# Side-chain replacements in a minibinder against UPF0102 protein FJW68_04660

The target is UPF0102 protein FJW68_04660 from an Actinomycetota bacterium.

Target sequence: MIPKKILGKYGEKHACKFLLGNGYKIIENNYRCRYGEIDIIAFKDNIFYFIEVKTRQSKEFGEPEESIDLPKLKKICLAAQHYISCKNLLECDYRFDAISVIVCNNKPAFKHINNIIQ

Starting minibinder sequence: MSKKEKKYKELKKALKELRKALKEVIKKEKNKSLKKFLKEAREGAKEPDEKLREKIKKLKKVVRKNKTISKESRQELFQRILNIVLAMVSN

Modelled complex:
Amino acid sequence: MIPKKILGKYGEKHACKFLLGNGYKIIENNYRCRYGEIDIIAFKDNIFYFIEVKTRQSKEFGEPEESIDLPKLKKICLAAQHYISCKNLLECDYRFDAISVIVCNNKPAFKHINNIIQ
Amino acid sequence: MSKKEKKYKELKKALKELRKALKEVIKKEKNKSLKKFLKEAREGAKEPDEKLREKIKKLKKVVRKNKTISKESRQELFQRILNIVLAMVSN
Repeated sequence: MIPKKILGKYGEKHACKFLLGNGYKIIENNYRCRYGEIDIIAFKDNIFYFIEVKTRQSKEFGEPEESIDLPKLKKICLAAQHYISCKNLLECDYRFDAISVIVCNNKPAFKHINNIIQ
Repeated sequence: MSKKEKKYKELKKALKELRKALKEVIKKEKNKSLKKFLKEAREGAKEPDEKLREKIKKLKKVVRKNKTISKESRQELFQRILNIVLAMVSN
């Protein structure tokens, strides 16, 4: 059983590689402010993506993905608002996505979930 | 107050603030292109509907393309728009 902290770092690292391989630019990792945090901030096709990474270890692929609960989603949104204001990005387009990383036999599988704030 | 009414409380507040900002920008900048959004913001503040996301997306595009509005007024409108987008999540 991989420790939760190490598993999370593994998931974030591989989520970044996944995004890079899909044509995203990684702008910032682990953005934190007093309101919350954002795991990955990425950019593609003139859109900023605020991305939550969910990592879990599983013995079986294909298990149902976990949804992000409302309190966590609110914190992500508040951190994004802080980032947008601080970086003067109010005129830009932005999306909120998640990447589910499921580690089975030390191999990651990815599910990219678009528009988690609907 | 019902769960639906509580759900929309923050959104209605954000829409009211958007309407106030639109009125101030239209008056200050003498910009008529934004007037059509005053009605939509007022109606949304009374009763938000399912087409609100489309209306906000359209408003954002109009503000972005309108170069006659001062930088400060544009930033104020974009901030009000962002507040609505985020309020839709928390409800």

However plausible they appear, all structures and binding effects described here are computed predictions, not measurements.

## 1. Candidate F78E

With F78E, the binder is predicted to bind far more weakly than the starting design, which remains the baseline. Phe78, on binder helix 4, rests against target loop residues Leu90 and Glu91, whereas the candidate cannot be placed reliably. Glutamate probably fails to cover the leucine and brings a negative charge beside another.

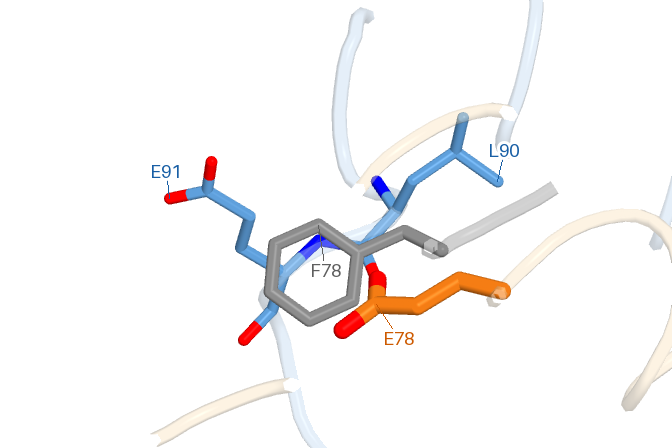
The F78E site with target Leu90 and Glu91, showing the old side chain in gray, the new one in orange and target residues in blue. In every panel, a dashed line is a polar contact in that particular model; the text follows the consensus of the predictions, so the two can differ.

## 2. Candidate Q79N

The replacement Q79N is predicted to be deleterious and is dropped. Gln79 on binder helix 4 lies against target Leu90, and with asparagine the docking becomes uncertain. Since the amide survives and only a methylene is lost, reach may be what matters here.

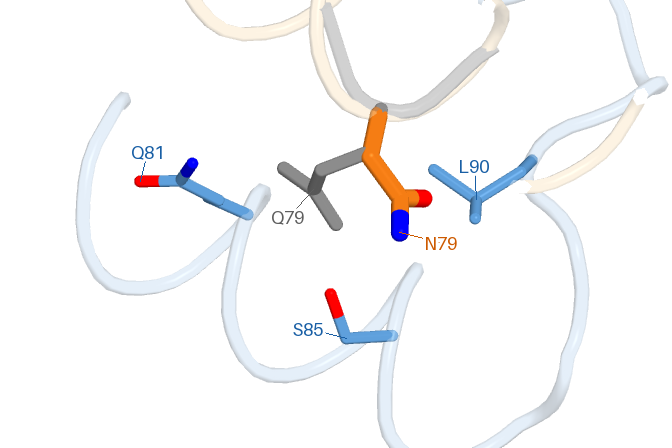
The Q79N variant laid onto the earlier design's pose, with target Gln81, Ser85 and Leu90.

## 3. Candidate R64Y

R64Y makes the design much less likely to bind, by the model, and the baseline stands. From binder helix 3, Arg64 hydrogen-bonds to the backbone of target Glu91 and forms a salt bridge with target Asp93. Tyrosine has neither the positive charge nor the flexibility of arginine, which may explain why no dependable complex emerges.

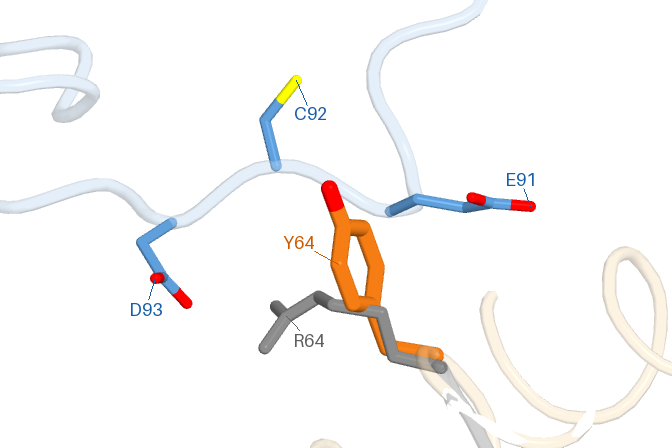
The R64Y variant superimposed on the earlier design's pose, with target Glu91, Cys92 and Asp93.

## 4. Candidate K51N

The K51N candidate is predicted to bind better and becomes the baseline. Position 51 lies in a binder loop, where neither residue keeps a steady contact with the target. Elsewhere, binder Leu86 gains contact with target Phe96, while binder Asn83 loses its hydrogen bond to target Gln81. These shifts do not clearly explain the gain.

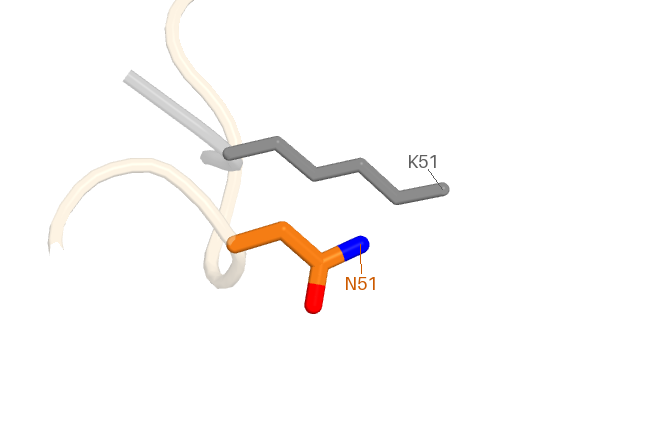
The K51N site, with no target residue close enough to be drawn.

## 5. Candidate L86P

Carrying L86P, the binder is predicted to bind much more tightly, and the replacement joins K51N in the baseline. Leu86, late in binder helix 4, touches target Cys77, Gln81 and Phe96. Proline instead sits against Lys74, Leu78 and Gln81 of the target helix, and its backbone accepts a hydrogen bond from Lys74.

Nearby, binder Val85 now meets target Cys77 and Phe96, and binder Asn83 recovers its bond to target Gln81. In exchange, binder Lys60 loses its bond to the target Cys92 backbone, and binder Val89 leaves target Cys77. Proline usually disrupts helices, but so near the chain's end it may reshape the last turn to fit the target more closely.

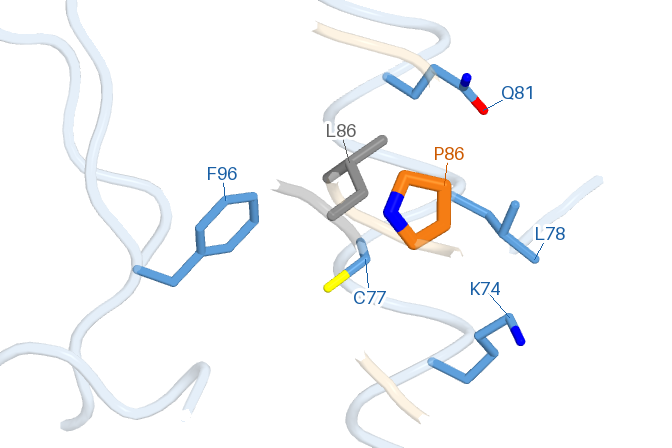
The L86P site with target Lys74, Cys77, Leu78, Gln81 and Phe96.

## 6. Candidate Q79K

Q79K is predicted to be neutral, leaving the baseline unchanged. Lysine leans on target Leu90 as glutamine does, although binder Pro86 loses contact with target Gln81 and binder Val89 loses a backbone hydrogen bond to target Lys74. Taken with Q79N, this suggests that position 79 needs length more than an amide.

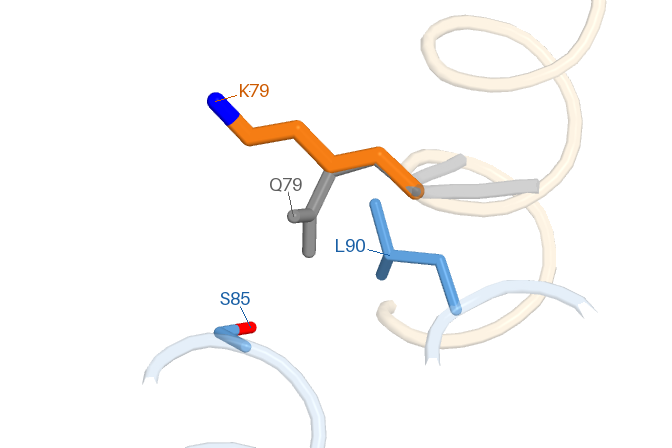
The Q79K site with target Ser85 and Leu90.

## 7. Candidate F78Y

The F78Y candidate is predicted to bind about as well as the baseline, which is retained. Tyrosine preserves the ring's contacts with target Leu90 and Glu91. Binder Lys60 gains hydrogen bonds to the target backbone at Leu90 and Cys92, while binder Arg74 loses its salt bridge to target Glu91. The contrast with glutamate points to the aromatic ring as the useful feature.

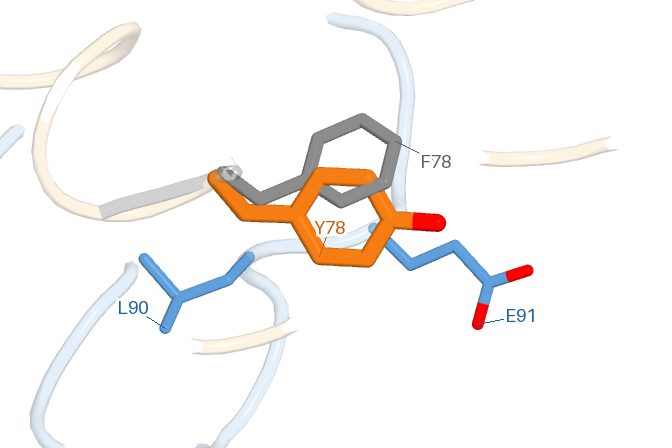
The F78Y site with target Leu90 and Glu91.

## 8. Candidate R53T, L82I, P86L

Together, R53T, L82I and P86L are predicted to be strongly deleterious, and none is kept. In the baseline, Arg53 on binder helix 3 touches target Gln118 and bonds to its backbone, while Leu82 on helix 4 nestles among target Gln81, Ile84 and Tyr94. The candidate has no reliable binding geometry. Undoing the favorable proline probably contributes, but threonine and isoleucine are β-branched and less suited to helices, so the blame cannot be apportioned.

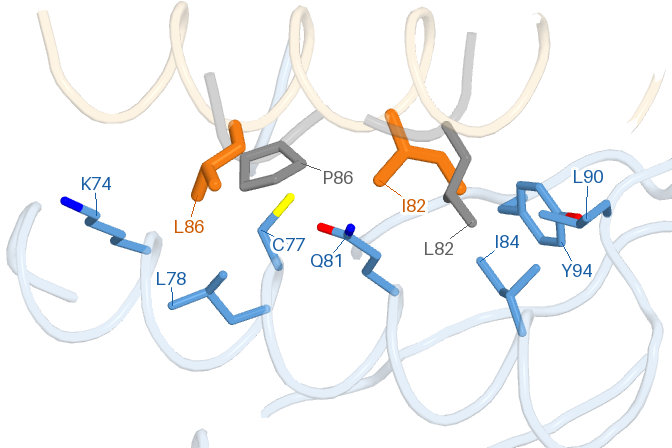
The P86L and L82I sites with target residues including Lys74, Leu78, Gln81, Ile84 and Tyr94.

## 9. Candidate R53L, F78Y, Q79K

Combining R53L, F78Y and Q79K is predicted to be beneficial, and all three enter the baseline. Binder Leu53 still touches target Gln118, without arginine's hydrogen bond. Binder Tyr78 stays against target Leu90 and Glu91, and binder Lys79 against Leu90.

Binder Lys60 gains bonds to the target backbone at Leu90 and Cys92, plus contact with Glu91. The salt bridge from binder Arg74 to target Glu91 disappears, as does the contact of binder Pro86 with target Gln81. Because F78Y and Q79K are each neutral alone, the gain could come from R53L or from the combination.

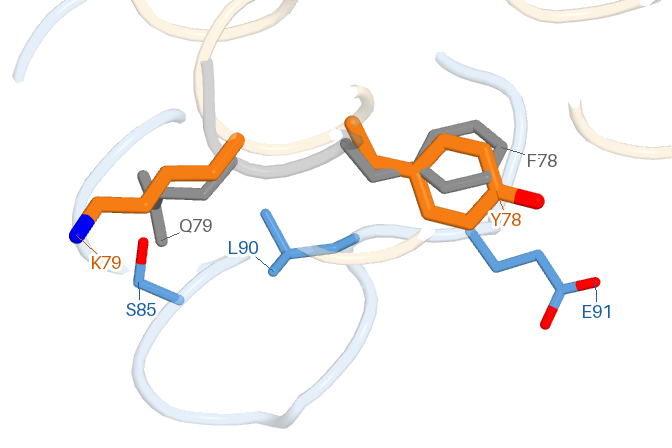
The F78Y and Q79K sites with target Ser85, Leu90 and Glu91.

## 10. Candidate N83R

With N83R the design is predicted to bind far worse, so asparagine stays. Asn83 on binder helix 4 hydrogen-bonds to target Gln81, which arginine only grazes. The K51N candidate improves despite losing this same bond, so arginine's bulk or charge probably adds a penalty of its own.

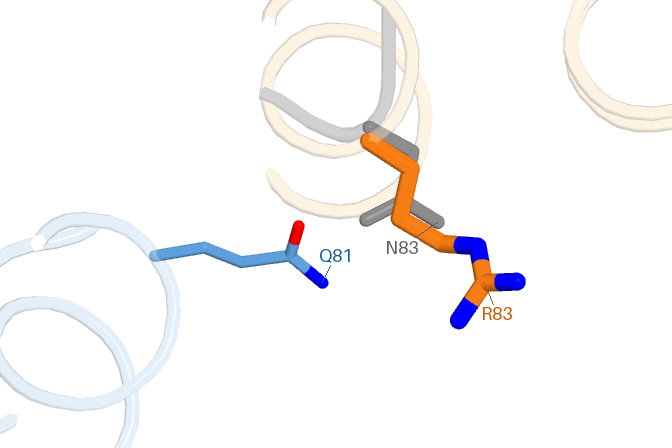
The N83R site with target Gln81.

## 11. Candidate V85L, A87V, V89L

The candidate bearing V85L, A87V and V89L is predicted to bind much more weakly and is set aside. All three enlarge side chains near the end of binder helix 4. Leu85 keeps target Cys77 but trades Phe96 for Ile117. Leu89 adds target Leu70, Cys77 and Ile117 to valine's contacts with Leu73 and Lys74, while position 87 has no lasting contact in either form.

Meanwhile, target Lys74 loses its salt bridge with binder Glu10 and both its hydrogen bond and its packing with binder Pro86. The added bulk may displace these interactions, outweighing the wider hydrophobic contact.

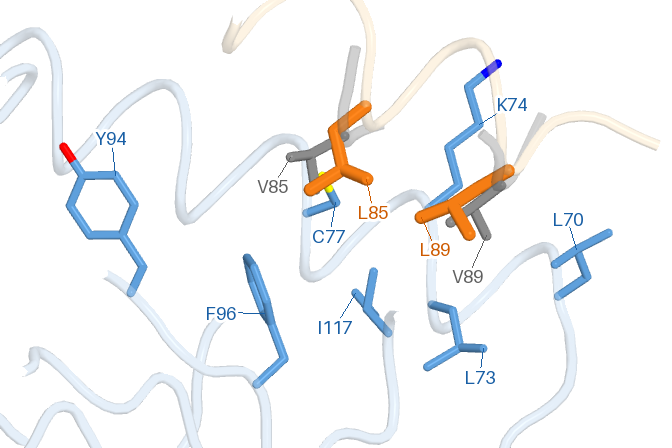
The V89L and V85L sites with target residues including Leu70, Leu73, Lys74, Cys77, Phe96 and Ile117.

## 12. Candidate V63I

V63I leaves the design about as likely to bind, by the model, and is not adopted. Neither valine nor isoleucine at this site on binder helix 3 engages the target consistently, so the extra carbon presumably has little to offer.

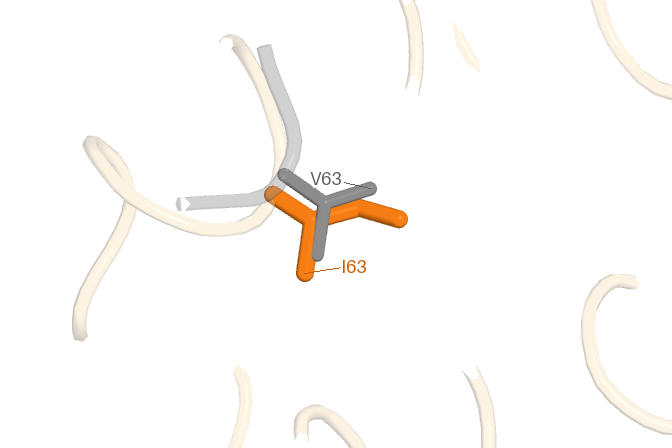
The V63I site, with no target residue near enough to show.

## 13. Candidate S70P

The replacement S70P is predicted to be neutral, and the baseline keeps serine. This binder loop position makes no persistent target contact before or after, and the loop appears to tolerate proline's restricted backbone.

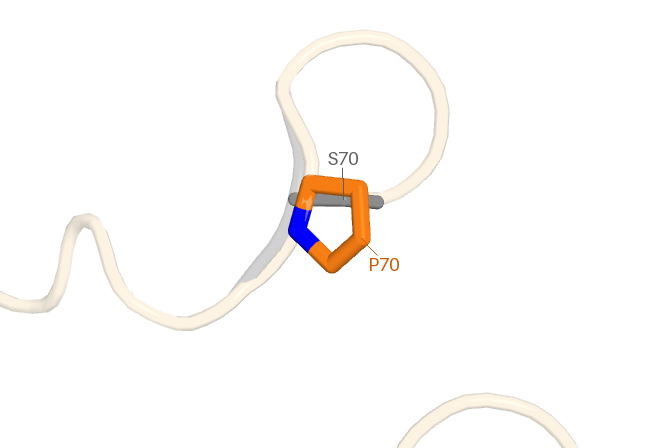
The S70P site, with no target residue within drawing distance.

## 14. Candidate R64K, Q75D, L82Y

With R64K, Q75D and L82Y, the binder is predicted to bind far worse, and the baseline holds. Beforehand, binder Arg64 engages target Glu91 and Asp93, Gln75 on binder helix 4 merely brushes target Leu90 and Glu91, and binder Leu82 fits among target Gln81, Ile84 and Tyr94. Afterwards, no trustworthy arrangement is found. Tyrosine may crowd the leucine's site, and lysine may not reproduce arginine's hydrogen bonding, but neither effect is isolated.

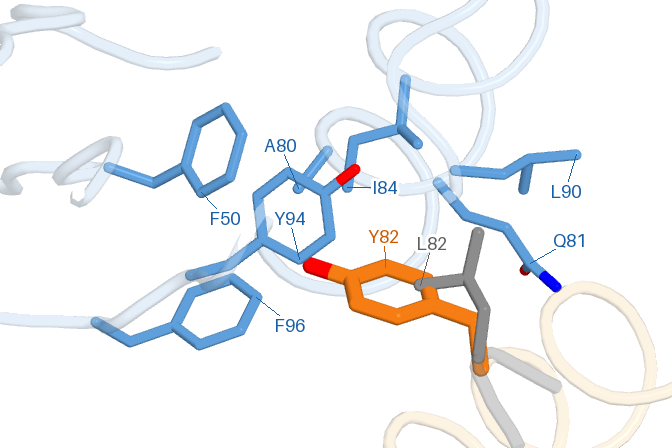
The L82Y site with surrounding target residues, including Gln81, Ile84, Leu90, Tyr94 and Phe96.

## 15. Candidate E50T, L53Y, Y78T

E50T, L53Y and Y78T jointly make the design much less likely to bind, by the model, and are discarded. In the baseline, binder loop residue Glu50 has no stable target partner, Leu53 meets target Gln118, and Tyr78 covers target Leu90 and Glu91. The candidate's placement is uncertain. A cost from losing the ring at position 78 would agree with F78E, though the other replacements may contribute.

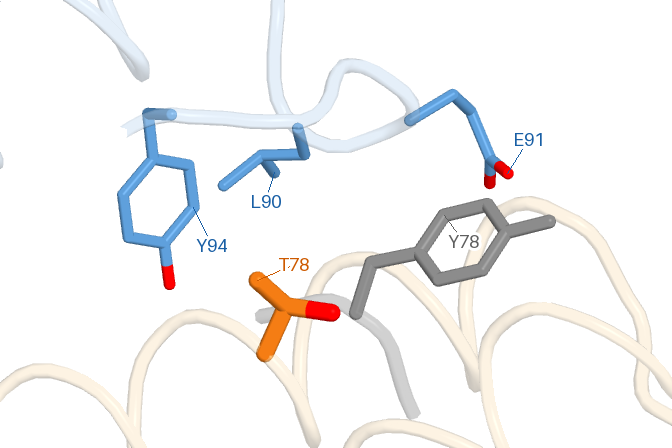
The Y78T site with target Leu90, Glu91 and Tyr94.

## 16. Candidate K60R, Y78D, P86L

The set K60R, Y78D and P86L is predicted to be severely deleterious and is not retained. Binder Lys60 and Tyr78 hold the target loop around Leu90, while binder Pro86 meets target Lys74, Cys77 and Leu78. The candidate cannot be docked with confidence, perhaps because both regions are disturbed at once. Aspartate near target Glu91 recalls F78E, but the individual effects remain unresolved.

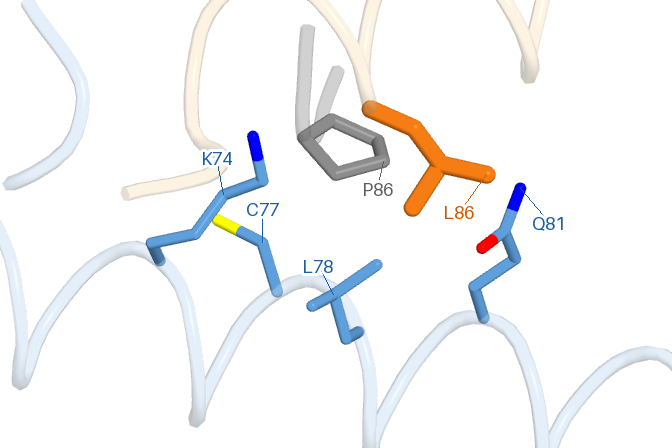
The P86L site, with the variant laid onto the earlier design's pose beside target Lys74, Cys77, Leu78 and Gln81.

## The resulting design and what the target favors

The best design is candidate 9, which carries K51N, R53L, F78Y, Q79K and L86P. It is predicted to bind far better than the starting design, with a confidently modelled interface.

Final sequence: MSKKEKKYKELKKALKELRKALKEVIKKEKNKSLKKFLKEAREGAKEPDENLLEKIKKLKKVVRKNKTISKESRQELYKRILNIVPAMVSN

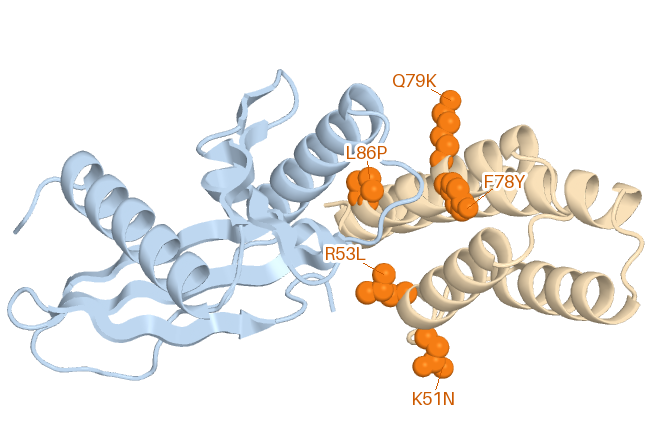
The whole final complex, with the target in pale blue, the binder in pale orange and side chains that differ from the start as orange spheres.

Against the target loop from Leu90 to Asp93, the predictions favor an aromatic ring at binder position 78, either phenylalanine or tyrosine, and a long side chain such as glutamine or lysine at 79. Basic binder residues complement this acidic loop: Arg64 pairs with target Asp93, Lys67 pairs with target Glu91, and Lys60 bonds to the loop's backbone.

Along the target helix and the neighboring Tyr94 and Phe96, the predictions favor modestly sized binder residues: Leu82, Asn83 facing target Gln81, and valines at 85 and 89. Proline at 86 gives the largest predicted gain of any single replacement, and it engages target Lys74 together with binder Glu10. Elsewhere, binder Asn51 is favored for unclear reasons, and Leu53 is supported only as part of a combination.

The predictions argue against glutamate at binder position 78, shortening to asparagine at 79, tyrosine at 64 and arginine at 83. On the less direct evidence of combined replacements, they also discourage altering Leu82 or enlarging positions 85, 87 and 89 together.